A glutamine on a helix of bacterial cytidine deaminase lies at the center of this binding site, where the starting nanobody meets it with both framework and CDR3 side chains. Every structure and binding effect described here is a computational prediction, not a measurement.

Target sequence: MNSPPRPDLDQLLAAARSVRRPLTLPRDCFAGKVGAALVTAEGDLFTGVNLDLACGIGFCAEHSAVAEMLKTHQTRVVAVAAVGRRGVLPPCGRCRELLIQIDPANANAEVLVAPGQTVPLGELLPRHWYPSEADAEA

Starting nanobody: EVQLQASGGGLVQPGGSLRLSCAASGIKLSDYLVSWYRQAPGKQREVVATINPLGGTAYQDSVEGRFTISRDMAKNTVYLQMNSLKPEDTAVYFCNALNLRNASENYWGQGTQVTVSS

Predicted structure:
């Protein structure tokens, strides 16, 4: 049996762009300046937008996409992309940590860092502080 | 049983206009991310314009201001209005419908040729 068809990287980028719709909130706060999309090992697609409020309240677009994915109990991501005002936006360090901590296999996730260019997540977080299961055994 | 029919291509002079149509059967296009892609010989496929289920649109920088994506829910059809056409817009254009909640629903139409030449 063939695996379900999965979107190509340009389709993943298109999905991220499609949800990027800046929304002005009261007191010069914003949502949706960044859109993100991810594809799971099961072939499902999830999207998210960022939130930027006062007092440090908010989250990255990748956080909300991961939250949608986790509602289905999926943890394995095969590709992820985010887009901001100037185009492709590589994940911040917090989002890199988020992805690796929910499933160690996500070190192999393809992260879009420029149009048509991906890097495995493990290369973007090579010496992460959170110990693996093997490191934690005594 | 799901079919997307892309049409409206042709030969046009620089500065001219064309309207591409993507008509669907077997799915309701308003539930999908609908995109126009194009591919010129020897080049990678690129997304040109998208419209999401909420009606939000996005465009490639090189076509913004010249191309407009729209949909007609009654006709289950998505359009690409292409104005101020340039030779670099010459390509085969494809429509795609992608379910943002189920990537296995990923449907492609056959291409329609657009040629911008004197």
């Amino acid at each position: 049996m063939n695996s379900p068809p999965r979107p190509d990287l340009d389709q993943l980028l298109a999905a991220a762009r499609s949800v990027r719709r800046p929304l002005t909130l009261p007191r010069d706060c914003f949502a949706g300046k960044v859109g993100a999309a991810l594809v799971t090992a099961e072939g499902d697609l999830f999207t998210g937008v960022n939130l930027d409020l006062a007092c440090g309240i908010g989250f990255c677009a990748e956080h909300s996409a991961v939250a949608e994915m986790l509602k289905t109990h999926q943890t394995r991501v095969v590709a992820v992309a985010a887009v901001g005002r100037r185009g492709v936006l590589p994940p911040c360090g917090r989002c890199r940590e988020l992805l690796i901590q929910i499933d160690p296999a996500n070190a192999n996730a393809e992260v879009l860092v420029a149009p048509g260019q991906t890097v495995p997540l493990g290369e973007l977080l090579p010496r992460h502080w959170y110990p693996s299961e093997a490191d934690a055994e005594a | 049983e799901v079919q997307l029919q892309a049409s409206g291509g042709g030969l046009v002079q620089p500065g001219g206009s064309l309207r591409l149509s993507c008509a669907a059967s077997g799915i309701k296009l308003s539930d999908y991310l609908v995109s126009w892609y194009r591919q010129a010989p020897g080049k990678q496929r690129e997304v040109v314009a998208t419209i999401n289920p909420l009606g939000g649109t996005a465009y490639q920088d090189s076509v913004e201001g010249r191309f407009t994506i729209s949909r007609d829910m009654a006709k289950n059809t998505v359009y690409l209005q292409m104005n101020s056409l340039k030779p670099e817009d010459t390509a085969v254009y494809f429509c795609n419908a992608l379910n943002l909640r189920n990537a296995s629903e990923n449907y492609w139409g056959q291409g329609t040729q657009v040629t911008v030449s004197s």

Residues are numbered sequentially along each chain, not by an antibody scheme, and mutations are always in the binder.

That glutamine is the target's Q11. The binder's N96 and N106 hydrogen-bond to it, while Y37 and W108 pack against it. Nearby, binder R45 forms salt bridges with target D8 and D10. Further along the helix, binder L33, T50, N52 and A58 cover target A14, A15, R17 and S18. In CDR3, L100 rests on target A15 and L45, and A103 and S104 lie against target P7 and P5.

L98V is predicted to bind far less well than the starting design. The leucine, in CDR3, only grazes target P7, Q11 and L45, yet with valine no reliable binding arrangement emerges. A shorter side chain that branches next to the backbone may fail to fill this space or may distort the loop.

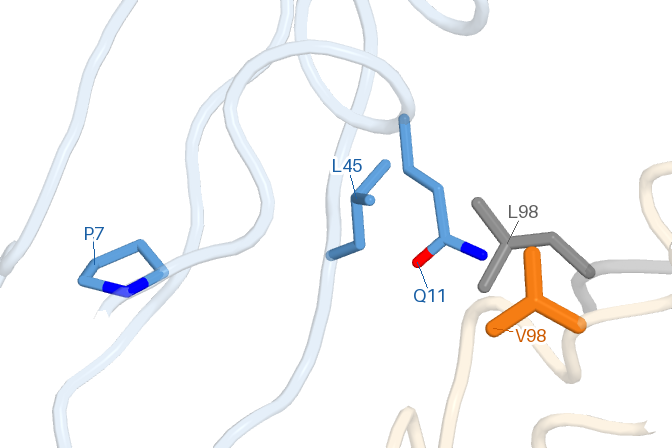
L98V near target P7, Q11 and L45, with the old side chain in gray, the new one in orange and target residues in blue. These views use one predicted model apiece and draw its polar contacts as dashes; the discussion ignores those that don't recur across predictions.

With L98M+R101K applied, predicted binding is roughly maintained. Flexible methionine settles against target P7, Q11 and L45, while K101 gives up the arginine's light touch on target D44 and L45. Both changes may be neutral, or they may cancel. The starting design stays.

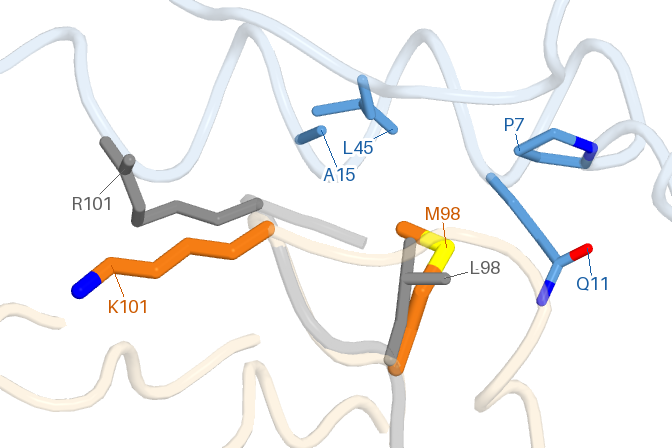
L98M+R101K with target P7, Q11, A15 and L45.

Following A58N+N106Y, the modelled complex is far less stable. A58 in CDR2 had packed against target R17, and N106 had hydrogen-bonded to target Q11. Both replacements are larger, so crowding is plausible, but without a dependable model of the complex neither can be singled out.

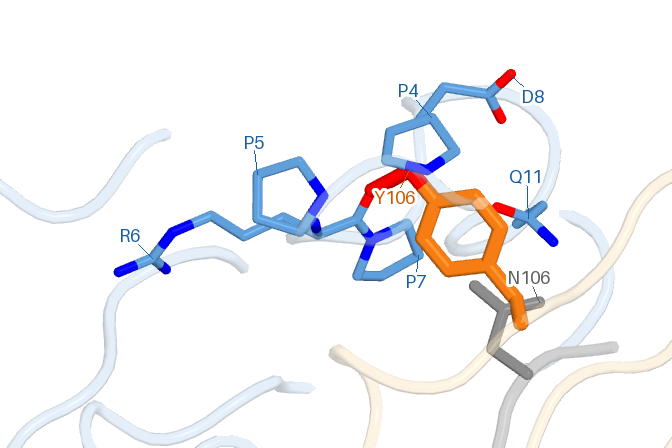
N106Y beside target residues P4 to D8 and Q11.

L54E is expected to raise affinity for the target. Neither side chain at this CDR2 position makes a lasting target contact. The changes appear in CDR3, where L100 gains a backbone-to-backbone hydrogen bond with target L45 and A103 packs on target G43. The contacts do not explain how the glutamate brings this about. This variant becomes the best design so far.

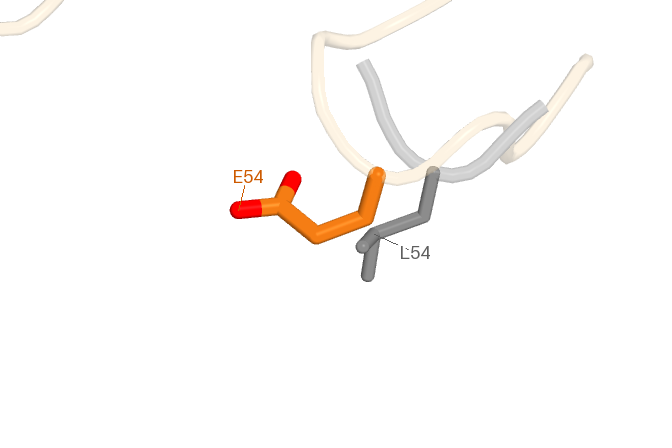
L54E, with no target residue close enough to draw.

For T57I+N99R, the predicted consequence is a gain in binding. I57 in CDR2 just brushes target S18, position 99 in CDR3 has no steady contact before or after, and S104 loosens from target P5. These contacts offer little explanation, and the credit cannot be divided. Both mutations are carried forward.

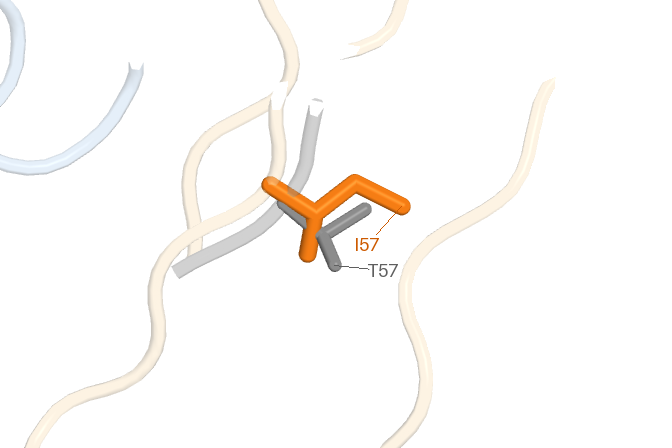
T57I, with no target residue near enough to show.

G56A+A103M leaves computed affinity diminished relative to the best design so far. A103 had lightly touched target P5, P7, G43 and D44, whereas the longer methionine grazes only D44. In CDR2, A56 loses the glycine's faint contact with target R21, and N52 loses its hydrogen bond and packing with target S18. Either loop could be responsible, and the pair is dropped.

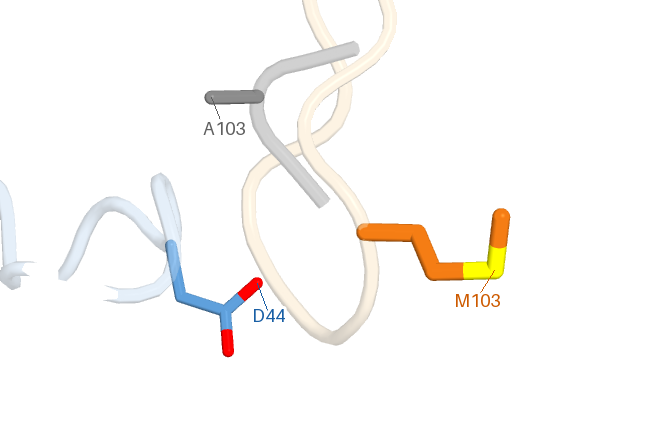
A103M near target D44, with the old binder laid onto the new pose.

Comparing A58S+L100I with the best design so far, the predicted advantage goes to the existing design. Serine still packs on target R17 and isoleucine on target L45, but the backbone hydrogen bond from position 100 to L45 disappears. Branching close to the main chain may hinder that pairing, although the serine could also contribute.

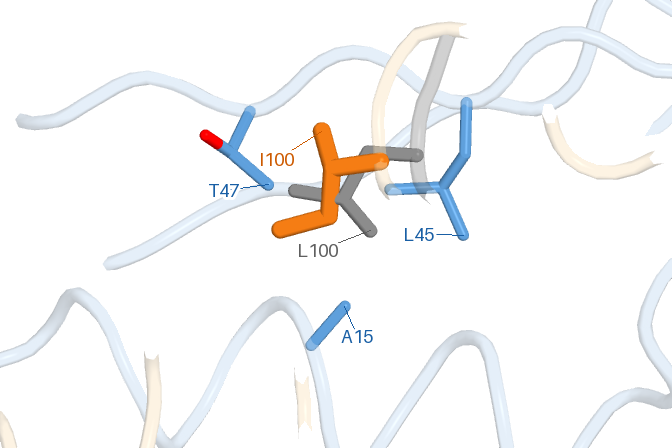
L100I with target A15, L45 and T47.

With A103V+S104T applied, predicted binding is greatly enhanced. Where alanine made only glancing contacts, V103 packs against target P5, R6, P7, G43 and L45 and forms a backbone hydrogen bond with G43. T104 presses on target P5, and R101 exchanges a salt bridge with target E68 for packing on D44.

Compact, branched side chains seem to suit this largely nonpolar patch between the target's proline-rich loop and its strand. Valine makes most of the new contacts, but neither mutation is tested alone. Both join the best design so far.

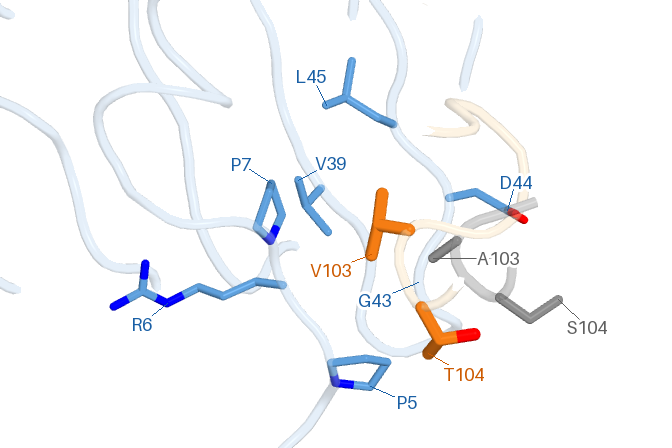
A103V+S104T among target P5, R6, P7, V39, G43, D44 and L45.

Following L98F+N106G, the predicted complex is much less stable, and no convincing arrangement is found. L98 had packed on target P7, and a rigid aromatic ring may not fit in its place. Glycine also removes the side chain that hydrogen-bonds to target Q11. Either change might be enough.

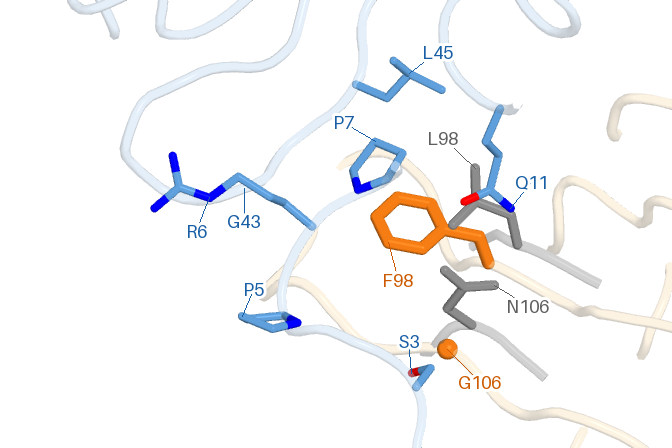
L98F+N106G with target S3, P5, R6, P7, Q11, G43 and L45.

N102P is expected to lower affinity sharply. The asparagine only skims target G43 and D44, and proline loses even that. The whole binder shifts, giving up the contacts of T50 with target A14 and L98 with target P7, plus the N52 hydrogen bond to target S18. New contacts with target Q11, L45 and E68 do not compensate. Proline restricts the backbone and lacks an amide hydrogen, so it probably reshapes CDR3.

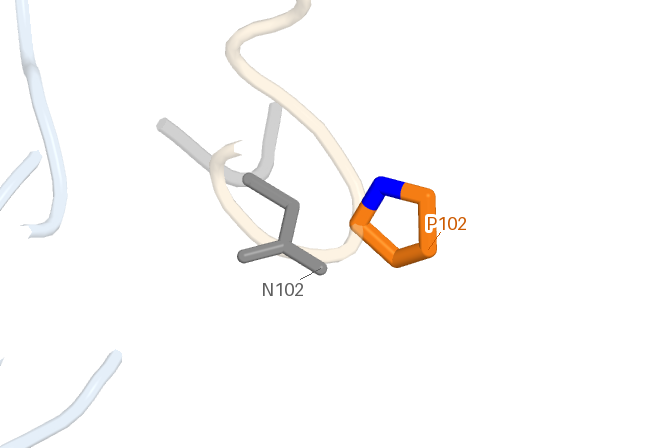
N102P, with the old binder laid onto the new pose and no target residue within drawing range.

The computed effect of L100E on complex formation is a large loss. Glutamate still lies against target L45, but the backbone hydrogen bond is gone. V103 loses its packing on that leucine, and R101 moves from target D44 back to E68. A charged group is likely a poor partner for this hydrophobic spot.

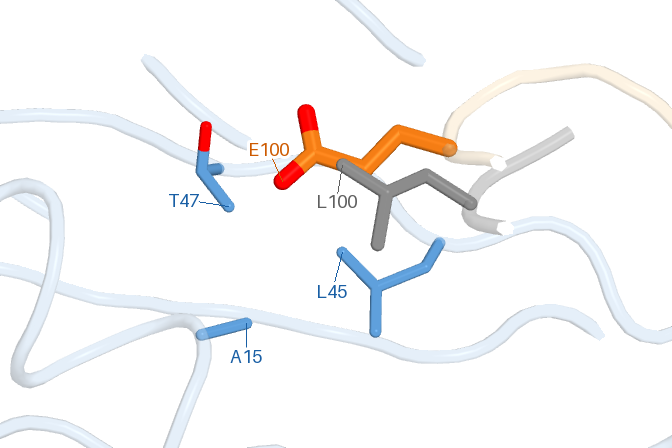
L100E beside target A15, L45 and T47.

L100I+N102Y leaves predicted affinity greatly diminished. Isoleucine again touches target L45 without the backbone bond. The tyrosine reaches target T72, while R101 loses its packing on target D44 and V103 on target P5. The tyrosine's share is unknown, but every replacement of L100 tried has broken the same hydrogen bond.

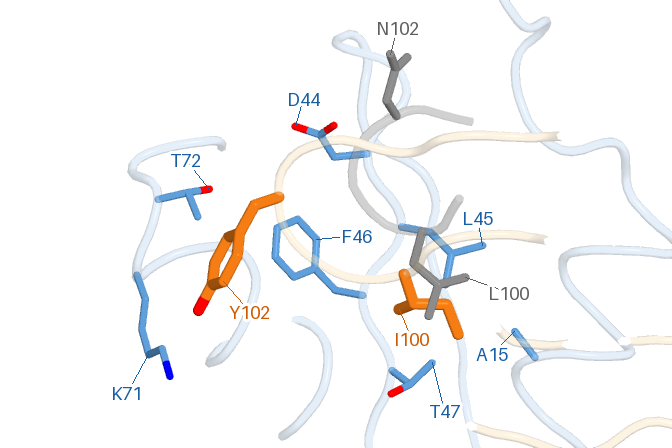
L100I+N102Y with target A15, D44, L45, F46, T47, K71 and T72.

Between G55L+R101P and the best design so far, the prediction strongly favors the latter. Position 55 in CDR2 hardly contacts target R21 either way. R101 had packed on target D44 and F46 and hydrogen-bonded to the L45 backbone. Proline keeps F46 and a backbone link to L45, but loses D44. The L100 backbone bond and the salt bridge from binder R45 to target D10 also vanish. A distorted CDR3 is a reasonable guess, though proline is not tested alone.

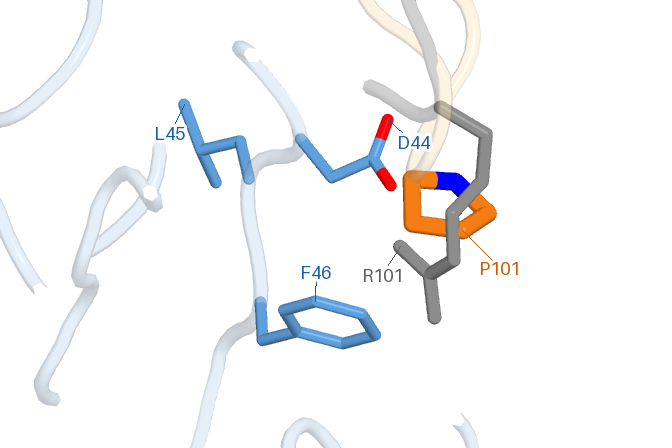
R101P against target D44, L45 and F46.

With G55K+N96S applied, modelled binding is about the same. K55, like glycine, merely skirts target R21. The shorter S96 no longer hydrogen-bonds to target Q11, and T50 loses its packing on target A14. Those contacts appear dispensable here, unless the lysine offsets their loss. Neither mutation is kept.

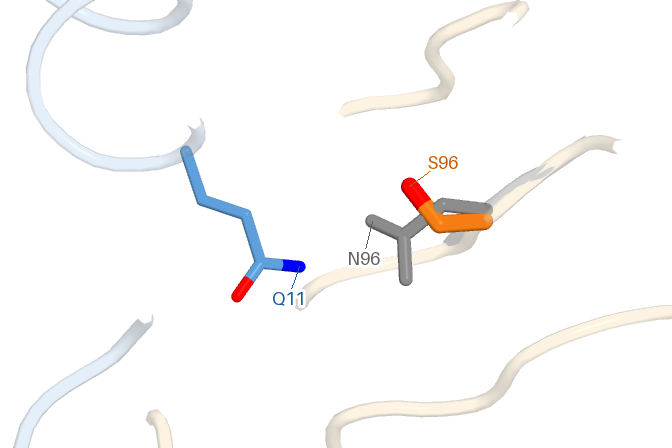
N96S next to target Q11.

Following G56A+R101A, the complex is predicted to be far less stable. A101 loses all of the arginine's contacts with target D44, L45 and F46. A56 packs on target R21, but N52 lets go of target S18, just as in the earlier variant containing G56A. That repetition suggests glycine helps CDR2 sit against the helix, although the two mutations cannot be separated.

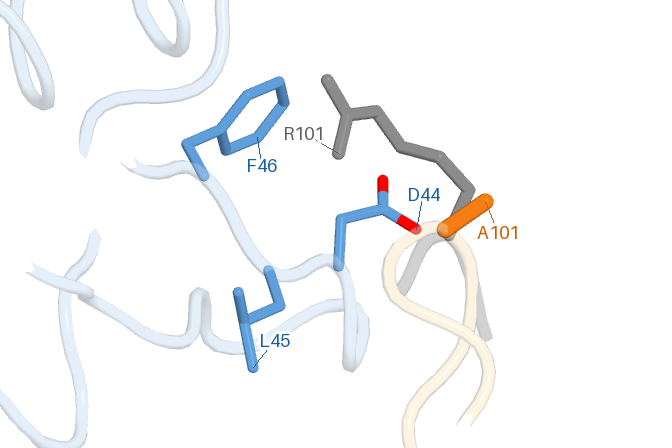
R101A with target D44, L45 and F46.

N102R is expected to leave affinity essentially intact. Arginine brushes target G43 and D44 as asparagine did, though V103 loses its packing on target P5. This position evidently has room for a long side chain, which supports a backbone explanation for the proline result. The asparagine stays.

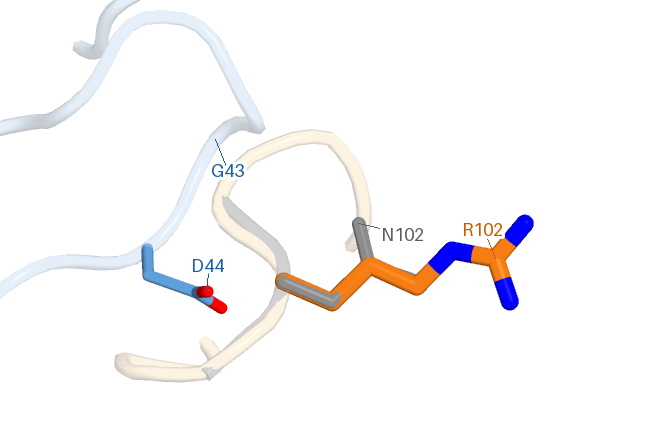
N102R near target G43 and D44.

For A58L, the predicted result is a large loss of binding. Leucine still packs on target R17, but the binder shifts, pulling T50 off target A14 and N52 off target S18. New packing by L33, L100 and T104 does not make up for this. The larger side chain probably props CDR2 away from the helix.

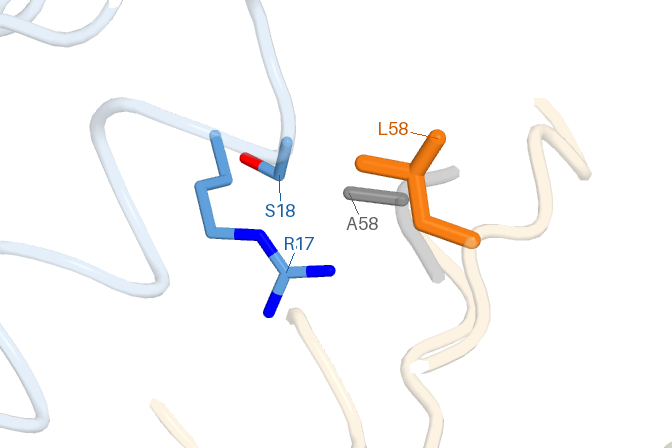
A58L beside target R17 and S18.

The best design overall carries L54E+T57I+N99R+A103V+S104T. It is predicted to bind far better than the starting nanobody, with a confidently modelled interface.

Final nanobody: EVQLQASGGGLVQPGGSLRLSCAASGIKLSDYLVSWYRQAPGKQREVVATINPEGGIAYQDSVEGRFTISRDMAKNTVYLQMNSLKPEDTAVYFCNALRLRNVTENYWGQGTQVTVSS

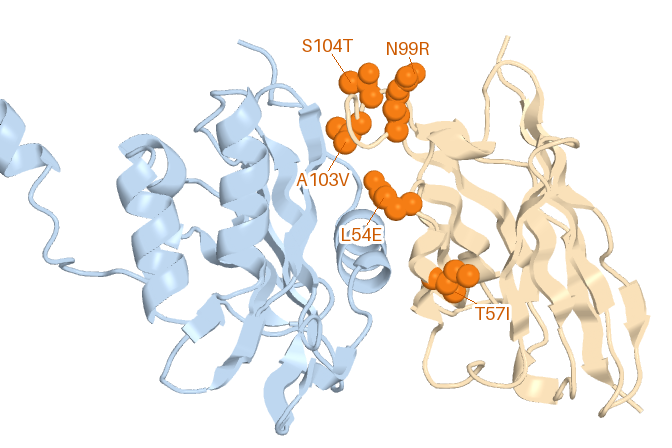
The whole final complex, with the target in pale blue, the binder in pale orange and side chains that differ from the start as orange spheres.

Against this target, the predictions favor a CDR3 that pairs its backbone with target G43 and L45 and covers the adjacent prolines. That means leucine at binder position 100 and compact, branched valine and threonine at 103 and 104. Position 98 suits leucine or possibly methionine. Arginine at 101 lies along target D44 to F46; lysine was tolerated there, but only before that packing formed.

Along the helix, the favored binder keeps N106 on target Q11, R45 on target D8 and D10, N52 on target S18, and a small alanine at 58 against target R17. Positions 55 and 96 look more forgiving. E54, I57 and R99 accompany predicted gains that their contacts do not explain.

The clearest things to avoid, each predicted to be costly on its own, are valine at 98, glutamate at 100, proline at 102 and leucine at 58. Isoleucine at 100 and replacements of G56, N106 or the settled R101 also look unfavorable, though that evidence comes only from paired mutations.